# Editing a nanobody against a Streptomyces polyketide cyclase/dehydrase

The starting design was a 113-residue nanobody that sat mostly on loops of its target, a Streptomyces protein (possibly just one domain) annotated as polyketide cyclase/dehydrase and lipid transport. Every structure and binding effect here was computed, not measured.

Target sequence: MANHAISQHIAALAGIPKQSTAAPVLPLPAVKPGHRLVPATVGLPGSVQTIWIECADWCVTDHTQSVGFVEDINHEGEHRKMSLSPSHGDRVPVEVYLSQWPSSAEDKGQPTLAVDLDYEVATYGRTAALALADQLVAFAADVRRLAQTLPDDAPARSQADEALRRVQGGAA

Starting nanobody: DVQLVESGGGLVQPGGSLRLSCAASESKLRKYVMAWYRQGPGEQRELVAVITRLGKTIYADSVKGRFTISRDNAKNMVYLLMSNLRPEDTAVYYCNRYYEEPWGQGTQVTVSS

Predicted structure:
């Protein structure tokens, strides 16, 4: 027996009109500047539909790659990446990108800057993102100051061992 | 290829509680709508609970008020807390991305006196 309760709830959420994958036949004057219509895959109990959504030009998400709900649609820009590469331990990826969740009450559905530390993602509105940038510049100066207090890196062990033996023997 | 591993099932008396866990390797579950399904003896697999990417939860009427789906994106985990269990909740429980395949092995929940 199908699960009627979840099916009914999903159907109530699925006021999504059916759409062909073909290009729209009517003019679309309501598409915002810097946006385009793209297909997206959305789910209903027992079915999957393709609808057309408004997608910002900076978005690189393929909205057809996974099944979701209309309110779960999100947009992501190109990820800017660096990896923190410690002398010991694993590399830690750090990524930033534009992110938008149009149906989220958080940030009123506006674009934000996402800072992605692998399994944790934090989002920043414009003012907070610019403050973060300022903080990162100041922090980088601190890191440089601290790094400059460190001793020189040790030479390769075989060369370092030989050099030490020569100094101990030669200094005599 | 997402591999999902369900755990936490077992034998419990009516009225008891269990928490099922869903873990993934190589995939960030925060990207997906996640769901728990179950299949009882001789029955078709049915949807039990859904958690959206934004954290909204949806439940089958038969479990509403007794089961709670949750996610911990930092730990890359999805959970199903089952309370006030009944014999009709006896099933193999599966975690998956909403309407995706393939299915894992599931975890057996048996409610019996």
């Amino acid at each position: 027996m199908a699960n009627h309760a979840i099916s009914q709830h999903i159907a109530a959420l699925a006021g999504i009109p059916k759409q062909s994958t073909a290009a729209p036949v009517l003019p679309l004057p309501a598409v915002k500047p810097g946006h385009r219509l793209v297909p997206a895959t959305v789910g209903l109990p027992g079915s999957v539909q393709t609808i057309w959504i408004e997608c910002a030009d900076w978005c690189v998400t393929d909205h057809t790659q996974s099944v979701g709900f209309v309110e779960d649609i999100n947009h992501e820009g190109e990820h800017r990446k660096m990896s923190l590469s410690p002398s010991h331990g694993d590399r830690v990826p750090v990524e930033v990108y534009l992110s938008q969740w149009p149906s989220s009450a958080e940030d009123k559905g506006q674009p934000t800057l996402a800072v992605d530390l692998d399994y944790e993602v934090a989002t920043y509105g414009r003012t907070a993102a610019l403050a973060l940038a300022d903080q990162l510049v100041a922090f980088a100066a601190d890191v440089r100051r601290l790094a400059q207090t460190l001793p020189d890196d040790a030479p390769a062990r075989s060369q370092a061992d030989e050099a030490l033996r020569r100094v101990q023997g030669g200094a005599a | 290829d997402v591999q999902l591993v369900e755990s936490g099932g077992g034998l419990v008396q009516p009225g008891g509680s269990l928490r099922l866990s869903c873990a993934a390797s190589e995939s960030k579950l925060r990207k997906y709508v996640m769901a728990w399904y179950r299949q009882g003896p001789g029955e078709q697999r049915e949807l039990v609970a859904v958690i959206t990417r934004l954290g909204k939860t949806i439940y089958a009427d038969s479990v509403k008020g007794r089961f709670t789906i949750s996610r911990d994106n930092a730990k890359n985990m999805v959970y199903l807390l089952m309370s006030n269990l009944r014999p009709e909740d006896t099933a193999v429980y599966y975690c998956n991305r909403y309407y995706e395949e393939p299915w894992g092995q599931g975890t057996q929940v048996t409610v019996s006196s």

Numbering is sequential along each chain, with no antibody scheme applied. In the binder's CDR1, Lys28 and Arg30 formed salt bridges with target Asp118 and Asp116 and lay against Tyr119 and Val121, respectively. In CDR2, Arg53 and Leu54 made backbone hydrogen bonds to target Asp72 and leaned on Trp101, while Arg53 also hydrogen-bonded to Asn74. Binder Val33, Ile58 and Tyr98 gathered around target Phe69, and Tyr99 in CDR3 hydrogen-bonded to the backbone of target Gly46.

## Step 1: Val33→Ile/Tyr99→Pro

Relative to the starting design, Val33→Ile/Tyr99→Pro was predicted to bind worse. The variant could not be placed reliably on the target, so its contacts were unknown. Isoleucine added bulk beside target Phe69, while proline removed the tyrosine that bonded to target Gly46 and restricted the CDR3 backbone. Either could have been responsible.

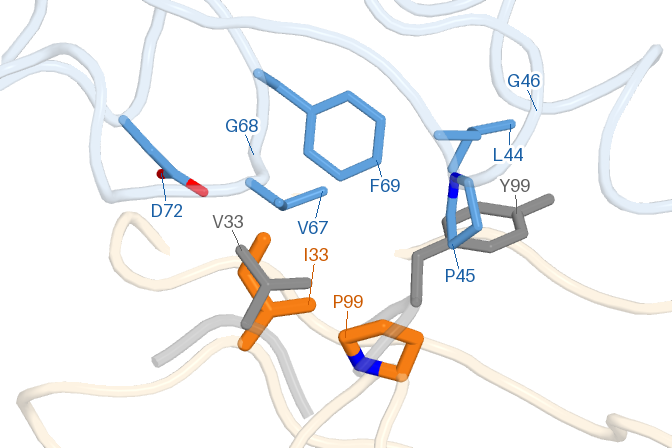
Tyr99→Pro and Val33→Ile near target Gly46 and Phe69, with old side chains in gray, new ones in orange and target residues in blue. Dashes in these pictures mark polar contacts in a single prediction; the discussion ignores those that don't recur across predictions.

## Step 2: Ile58→Thr/Tyr99→Leu

The predicted verdict on Ile58→Thr/Tyr99→Leu was an impaired binder. Again, no trustworthy pose emerged. Threonine in CDR2 offered target Phe69 less nonpolar surface than isoleucine had, a plausible cost, and leucine had no hydroxyl to offer target Gly46.

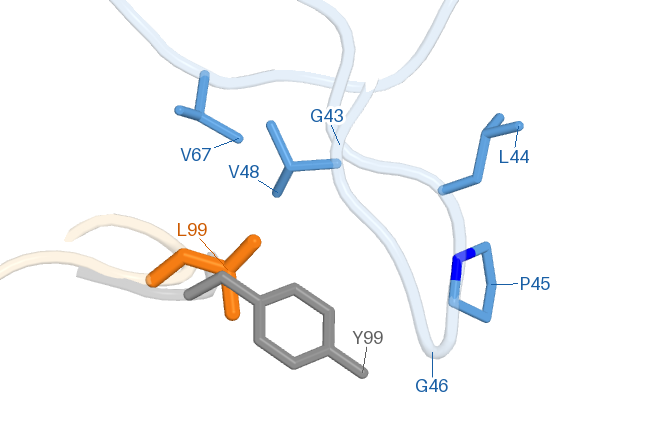
Tyr99→Leu beside target Leu44, Pro45, Gly46 and Val48.

## Step 3: Thr52→Asn/Leu54→Gln

The CDR2 pair Thr52→Asn/Leu54→Gln was computed to destabilize binding. Thr52 had only grazed target Asp72, whereas Leu54 had rested on target Trp101 and Ser104. A long polar side chain may have suited that spot poorly, but the new binding mode was too uncertain to tell.

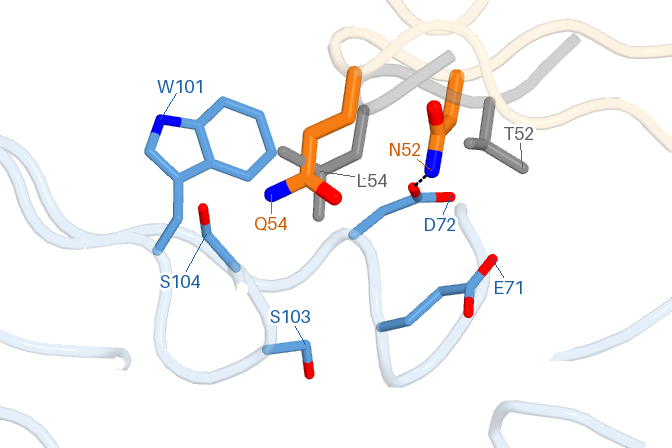
Leu54→Gln and Thr52→Asn near target Asp72, Trp101 and Ser104.

## Step 4: Lys28→Arg/Thr52→Asn

With Lys28→Arg/Thr52→Asn, the complex was expected to be less stable. Arginine preserved the positive charge that had paired with target Asp118, yet the model settled on no convincing arrangement. Asn52 had now appeared in two weaker variants, making it a suspect, though it was never tried alone. The starting design remained the running best.

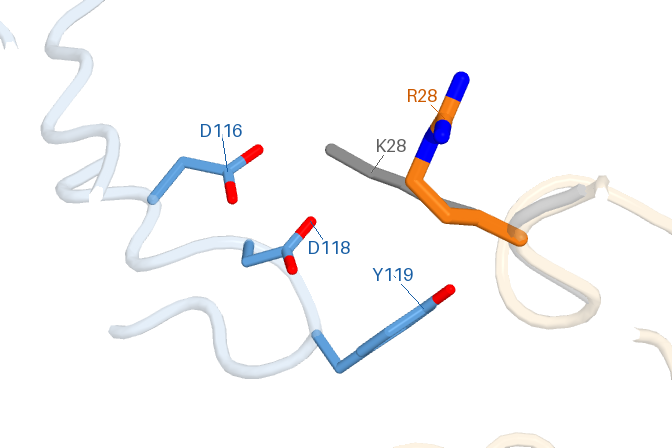
Lys28→Arg near target Asp116, Asp118 and Tyr119, with the variant laid onto the earlier design's pose.

## Step 5: Thr52→Gly/Tyr98→Ile

Swapped into the running best, Thr52→Gly/Tyr98→Ile boosted predicted binding, and both edits were carried forward. In CDR3, Tyr98 had lain against target Gly43 and Phe69. Ile98 instead met Leu44, Pro45 and Val67, a nonpolar patch well suited to a branched aliphatic side chain.

Gly52 only brushed target Phe69 and Asp72, but binder Lys56 gained a contact with Phe69. Removing the threonine side chain may have let CDR2 settle closer, although the two contributions could not be separated.

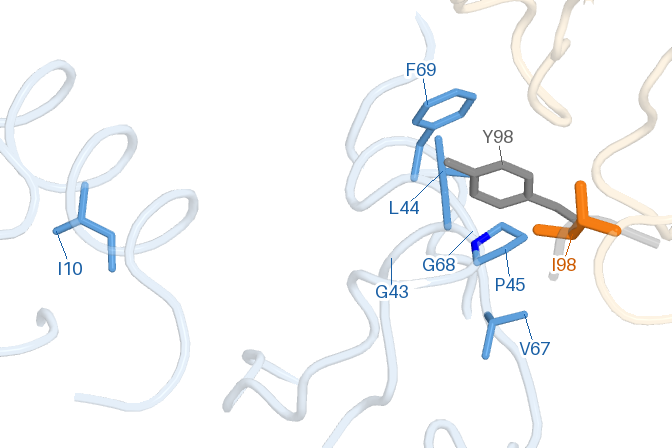
Tyr98→Ile among target Gly43, Leu44, Pro45, Val67 and Phe69.

## Step 6: Arg53→Leu/Ile58→Tyr

Predicted affinity for Arg53→Leu/Ile58→Tyr improved on the running best, so this pair was kept too. Leu53 retained the backbone hydrogen bond to target Asp72 and the packing against Asp72 and Trp101, none of which required a charge. Tyr58 reached both target Leu44 and Phe69, where isoleucine had touched only Phe69. Binder Tyr99 lost its own contact with Leu44, but the broader coverage from the new ring was a plausible source of the gain.

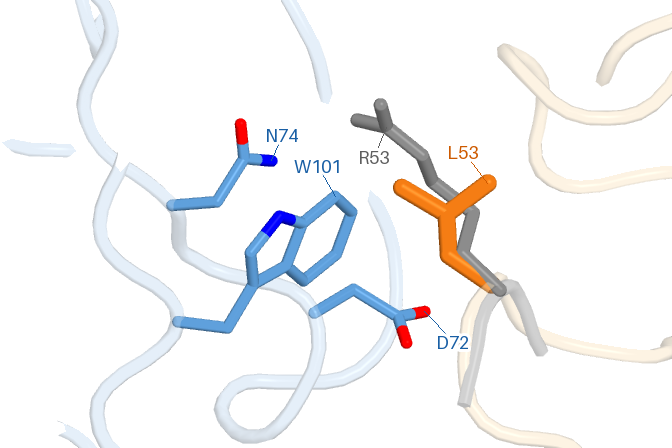
Arg53→Leu beside target Asp72, Asn74 and Trp101.

## Step 7: Met34→Ile/Leu54→Thr

Met34→Ile/Leu54→Thr was predicted to bind about as well as the running best, and was not adopted. Position 34 in CDR1 had no lasting target contact with either side chain. Thr54 kept the backbone bond to target Asp72 and the contact with Trp101, trading Ser103 and Ser104 for Glu71. Framework residue Asn76 also picked up target Tyr119. A compact, partly polar residue therefore seemed acceptable at 54.

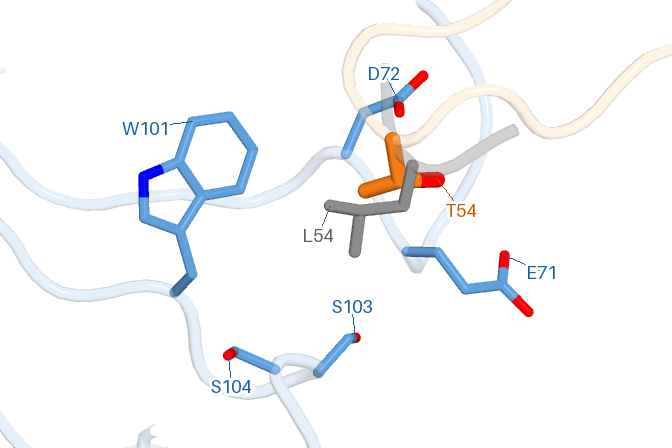
Leu54→Thr near target Glu71, Asp72, Trp101, Ser103 and Ser104.

## Step 8: Val33→Tyr/Lys56→Met

The Val33→Tyr/Lys56→Met variant came out as a severely impaired binder in the prediction. Val33 had been in only light contact with target Val67, Gly68 and Asp72. Tyr33 pressed against Gly68, Phe69 and Asp72, hydrogen-bonding to the Phe69 backbone and to Asp72. Met56 still lay against target Phe69 and Glu71 but could not keep lysine's salt bridge to Glu71, and binder Val50 lost target Leu44.

The missing charge pair, crowding by the tyrosine, or both may have outweighed the new hydrogen bonds.

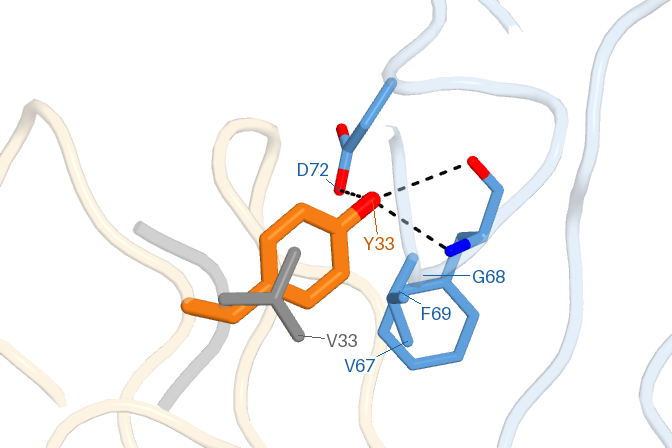
Val33→Tyr against target Val67, Gly68, Phe69 and Asp72.

## Step 9: Leu53→Arg/Tyr99→Gly

Leu53→Arg/Tyr99→Gly was computed to be roughly neutral for binding, leaving the running best unchanged. Arg53 held leucine's contacts and added a hydrogen bond to target Asn74, while binder Asn76 gained target Tyr119. Gly99 gave up all of tyrosine's packing on target Pro45, Val48 and Val67. Either that packing was worth little, or the gains offset its loss.

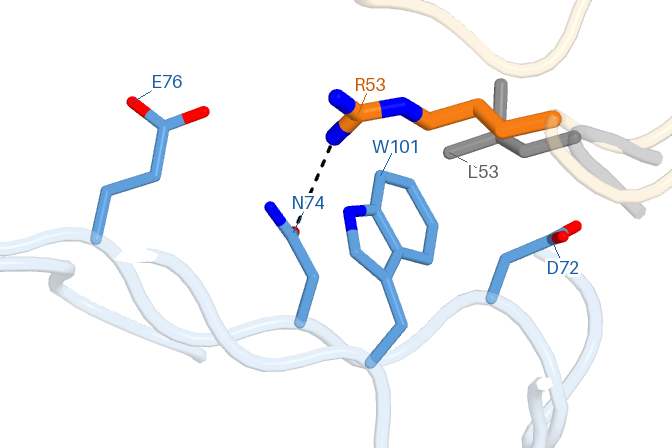
Leu53→Arg near target Asp72, Asn74, Glu76 and Trp101.

## Step 10: Val50→Ile/Leu54→Tyr

Given Val50→Ile/Leu54→Tyr in CDR2, the modelled complex was far less stable. Val50 had touched target Leu44 and Phe69, but Ile50 kept only Phe69. Tyr54 added target Glu71 to leucine's contacts with Trp101, Ser103 and Ser104, yet lost the backbone hydrogen bond to Asp72. The larger side chains may have pushed the loop out of position. New CDR1 interactions, from Lys28 to the target Asp118 backbone and from Lys31 to target Asp116, did not compensate.

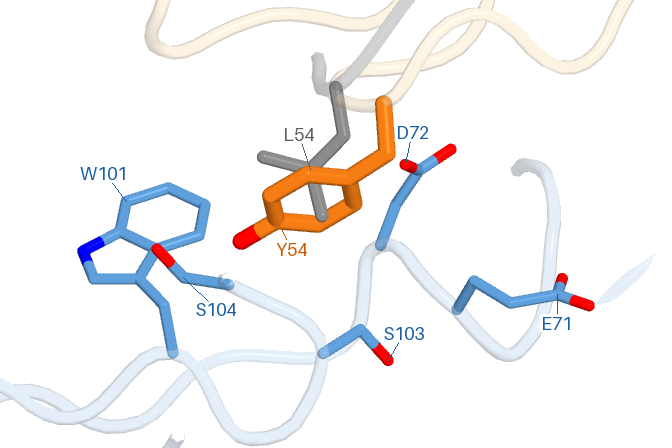
Leu54→Tyr among target Glu71, Asp72, Trp101, Ser103 and Ser104.

## Step 11: Gly55→Arg/Tyr99→Gly

Introducing Gly55→Arg/Tyr99→Gly strengthened predicted binding, and the variant became the running best. The contacts did not explain why: position 55 in CDR2 made no steady contact before or after, and Gly99 again shed the packing on target Pro45, Val48 and Val67. Arg55 might have helped through longer-range attraction to this acidic surface, but that was only a guess.

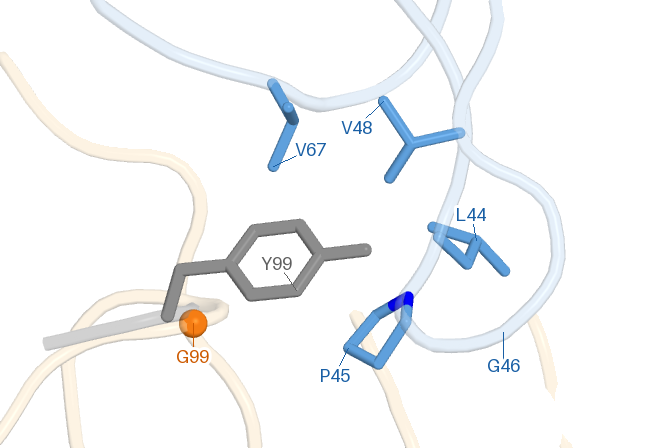
Tyr99→Gly beside target Pro45, Val48 and Val67.

## Step 12: Ile51→Leu/Tyr58→Ile

Predicted affinity declined from the running best with Ile51→Leu/Tyr58→Ile. Position 51 in CDR2 merely skimmed target Phe69 either way. Returning 58 to isoleucine kept Phe69 but lost target Leu44, mirroring step 6. That supported the value of a ring spanning both residues, although Leu51 could also have disturbed the loop.

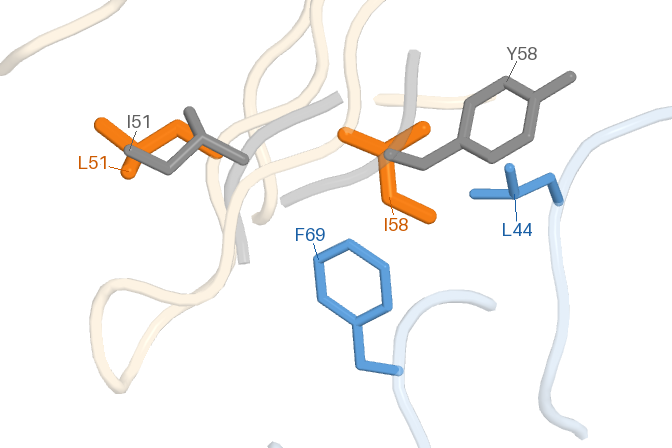
Tyr58→Ile and Ile51→Leu near target Leu44 and Phe69.

## Step 13: Val33→Ile/Lys56→Arg

Compared with the running best, Val33→Ile/Lys56→Arg was expected to bind worse. Arg56 preserved the salt bridge to target Glu71 and the packing on Phe69 and Glu71, while Ile33 added target Asp72 to valine's contact with Gly68. No lost contact accounted for the decline. Still, all three variants that enlarged position 33 had fared worse, suggesting limited room there.

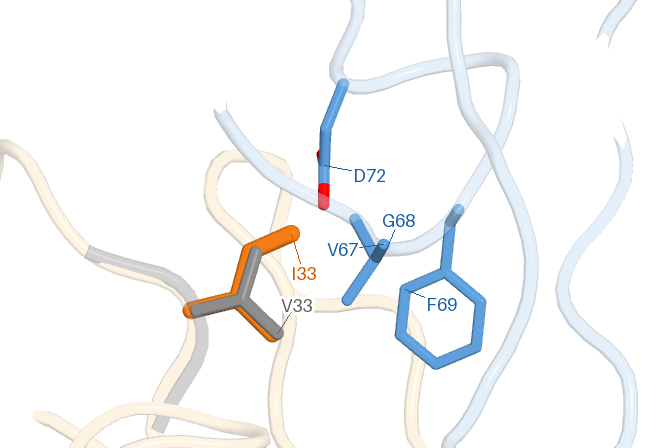
Val33→Ile beside target Val67, Gly68, Phe69 and Asp72.

## Step 14: Arg30→Lys/Gly52→Phe

For Arg30→Lys/Gly52→Phe, the predicted verdict was a much poorer binder. No dependable pose was found. Arg30 had bridged to target Asp116, hydrogen-bonded to the Asp118 backbone and rested on Val121, a combination lysine's single amino group might struggle to support. Phenylalanine, meanwhile, put a large ring where glycine had sat close to target Phe69 and Asp72, so a clash was also plausible.

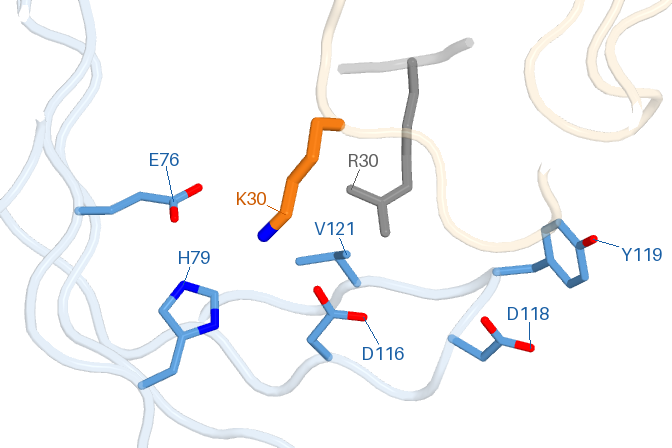
Arg30→Lys near target Asp116, Asp118 and Val121, with the variant laid onto the earlier design's pose.

## Step 15: Gly52→Ser/Ile98→Tyr

Gly52→Ser/Ile98→Tyr was computed to be strongly destabilizing for binding. Ser52 gained packing on target Phe69 and a hydrogen bond to Asp72, while Tyr98 kept target Leu44 and Pro45 but lost Val67. Elsewhere in the binder, Val33 lost target Gly68, and both Val50 and Tyr58 lost target Leu44. This roughly undid step 5, and the scattered losses suggested that added bulk at one or both positions had shifted the binding face.

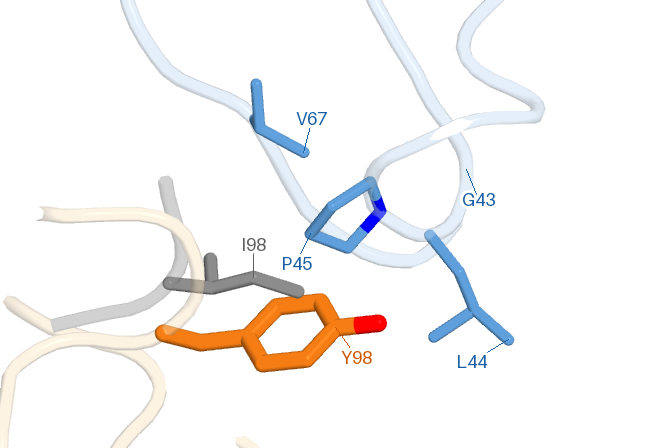
Ile98→Tyr near target Gly43, Leu44, Pro45 and Val67.

## The final design and what the target wants

The best design overall came from step 11 and carried Thr52→Gly/Arg53→Leu/Gly55→Arg/Ile58→Tyr/Tyr98→Ile/Tyr99→Gly. It was predicted to bind far better than the start, with a confidently modelled interface.

Final nanobody: DVQLVESGGGLVQPGGSLRLSCAASESKLRKYVMAWYRQGPGEQRELVAVIGLLRKTYYADSVKGRFTISRDNAKNMVYLLMSNLRPEDTAVYYCNRIGEEPWGQGTQVTVSS

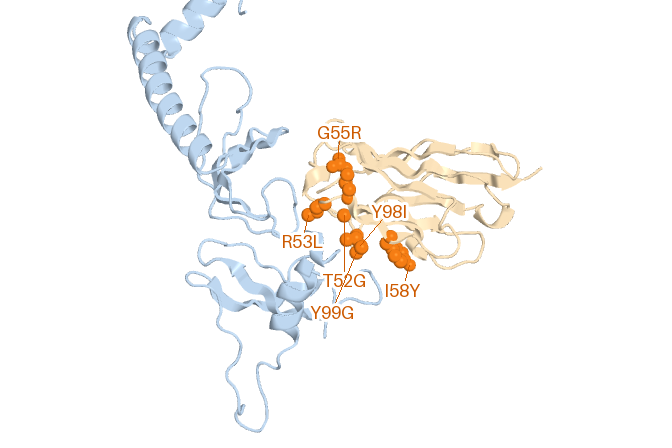
The whole final complex, with the target in pale blue, the binder in pale orange and the side chains that differ from the start as orange spheres.

Edits always came in pairs, so individual preferences remained inferences. The predictions favored nonpolar cover for target Leu44, Pro45, Val67 and Phe69, supplied by compact Val50 and Ile98 and the wider ring of Tyr58. They also favored positive residues opposite the target's acids: Lys28 at Asp118, Arg30 at Asp116 and Lys56 at Glu71. Swapping lysine and arginine at these sites never appeared in an improved variant.

Binder positions 53 and 54 appeared to need their backbone bonds to target Asp72 and some packing on Trp101. Leucine served at both, with arginine tolerated at 53 and threonine at 54. Arg55 and Gly99 belonged to the favored design without steadily touching the target.

The predictions argued against anything larger than valine at 33 or 50, any side chain at 52, tyrosine at 54 or 98, glutamine at 54, and losing the charge at 56. Extra hydrogen bonds were no guarantee of a better design when they came with added bulk and lost contacts around target Leu44.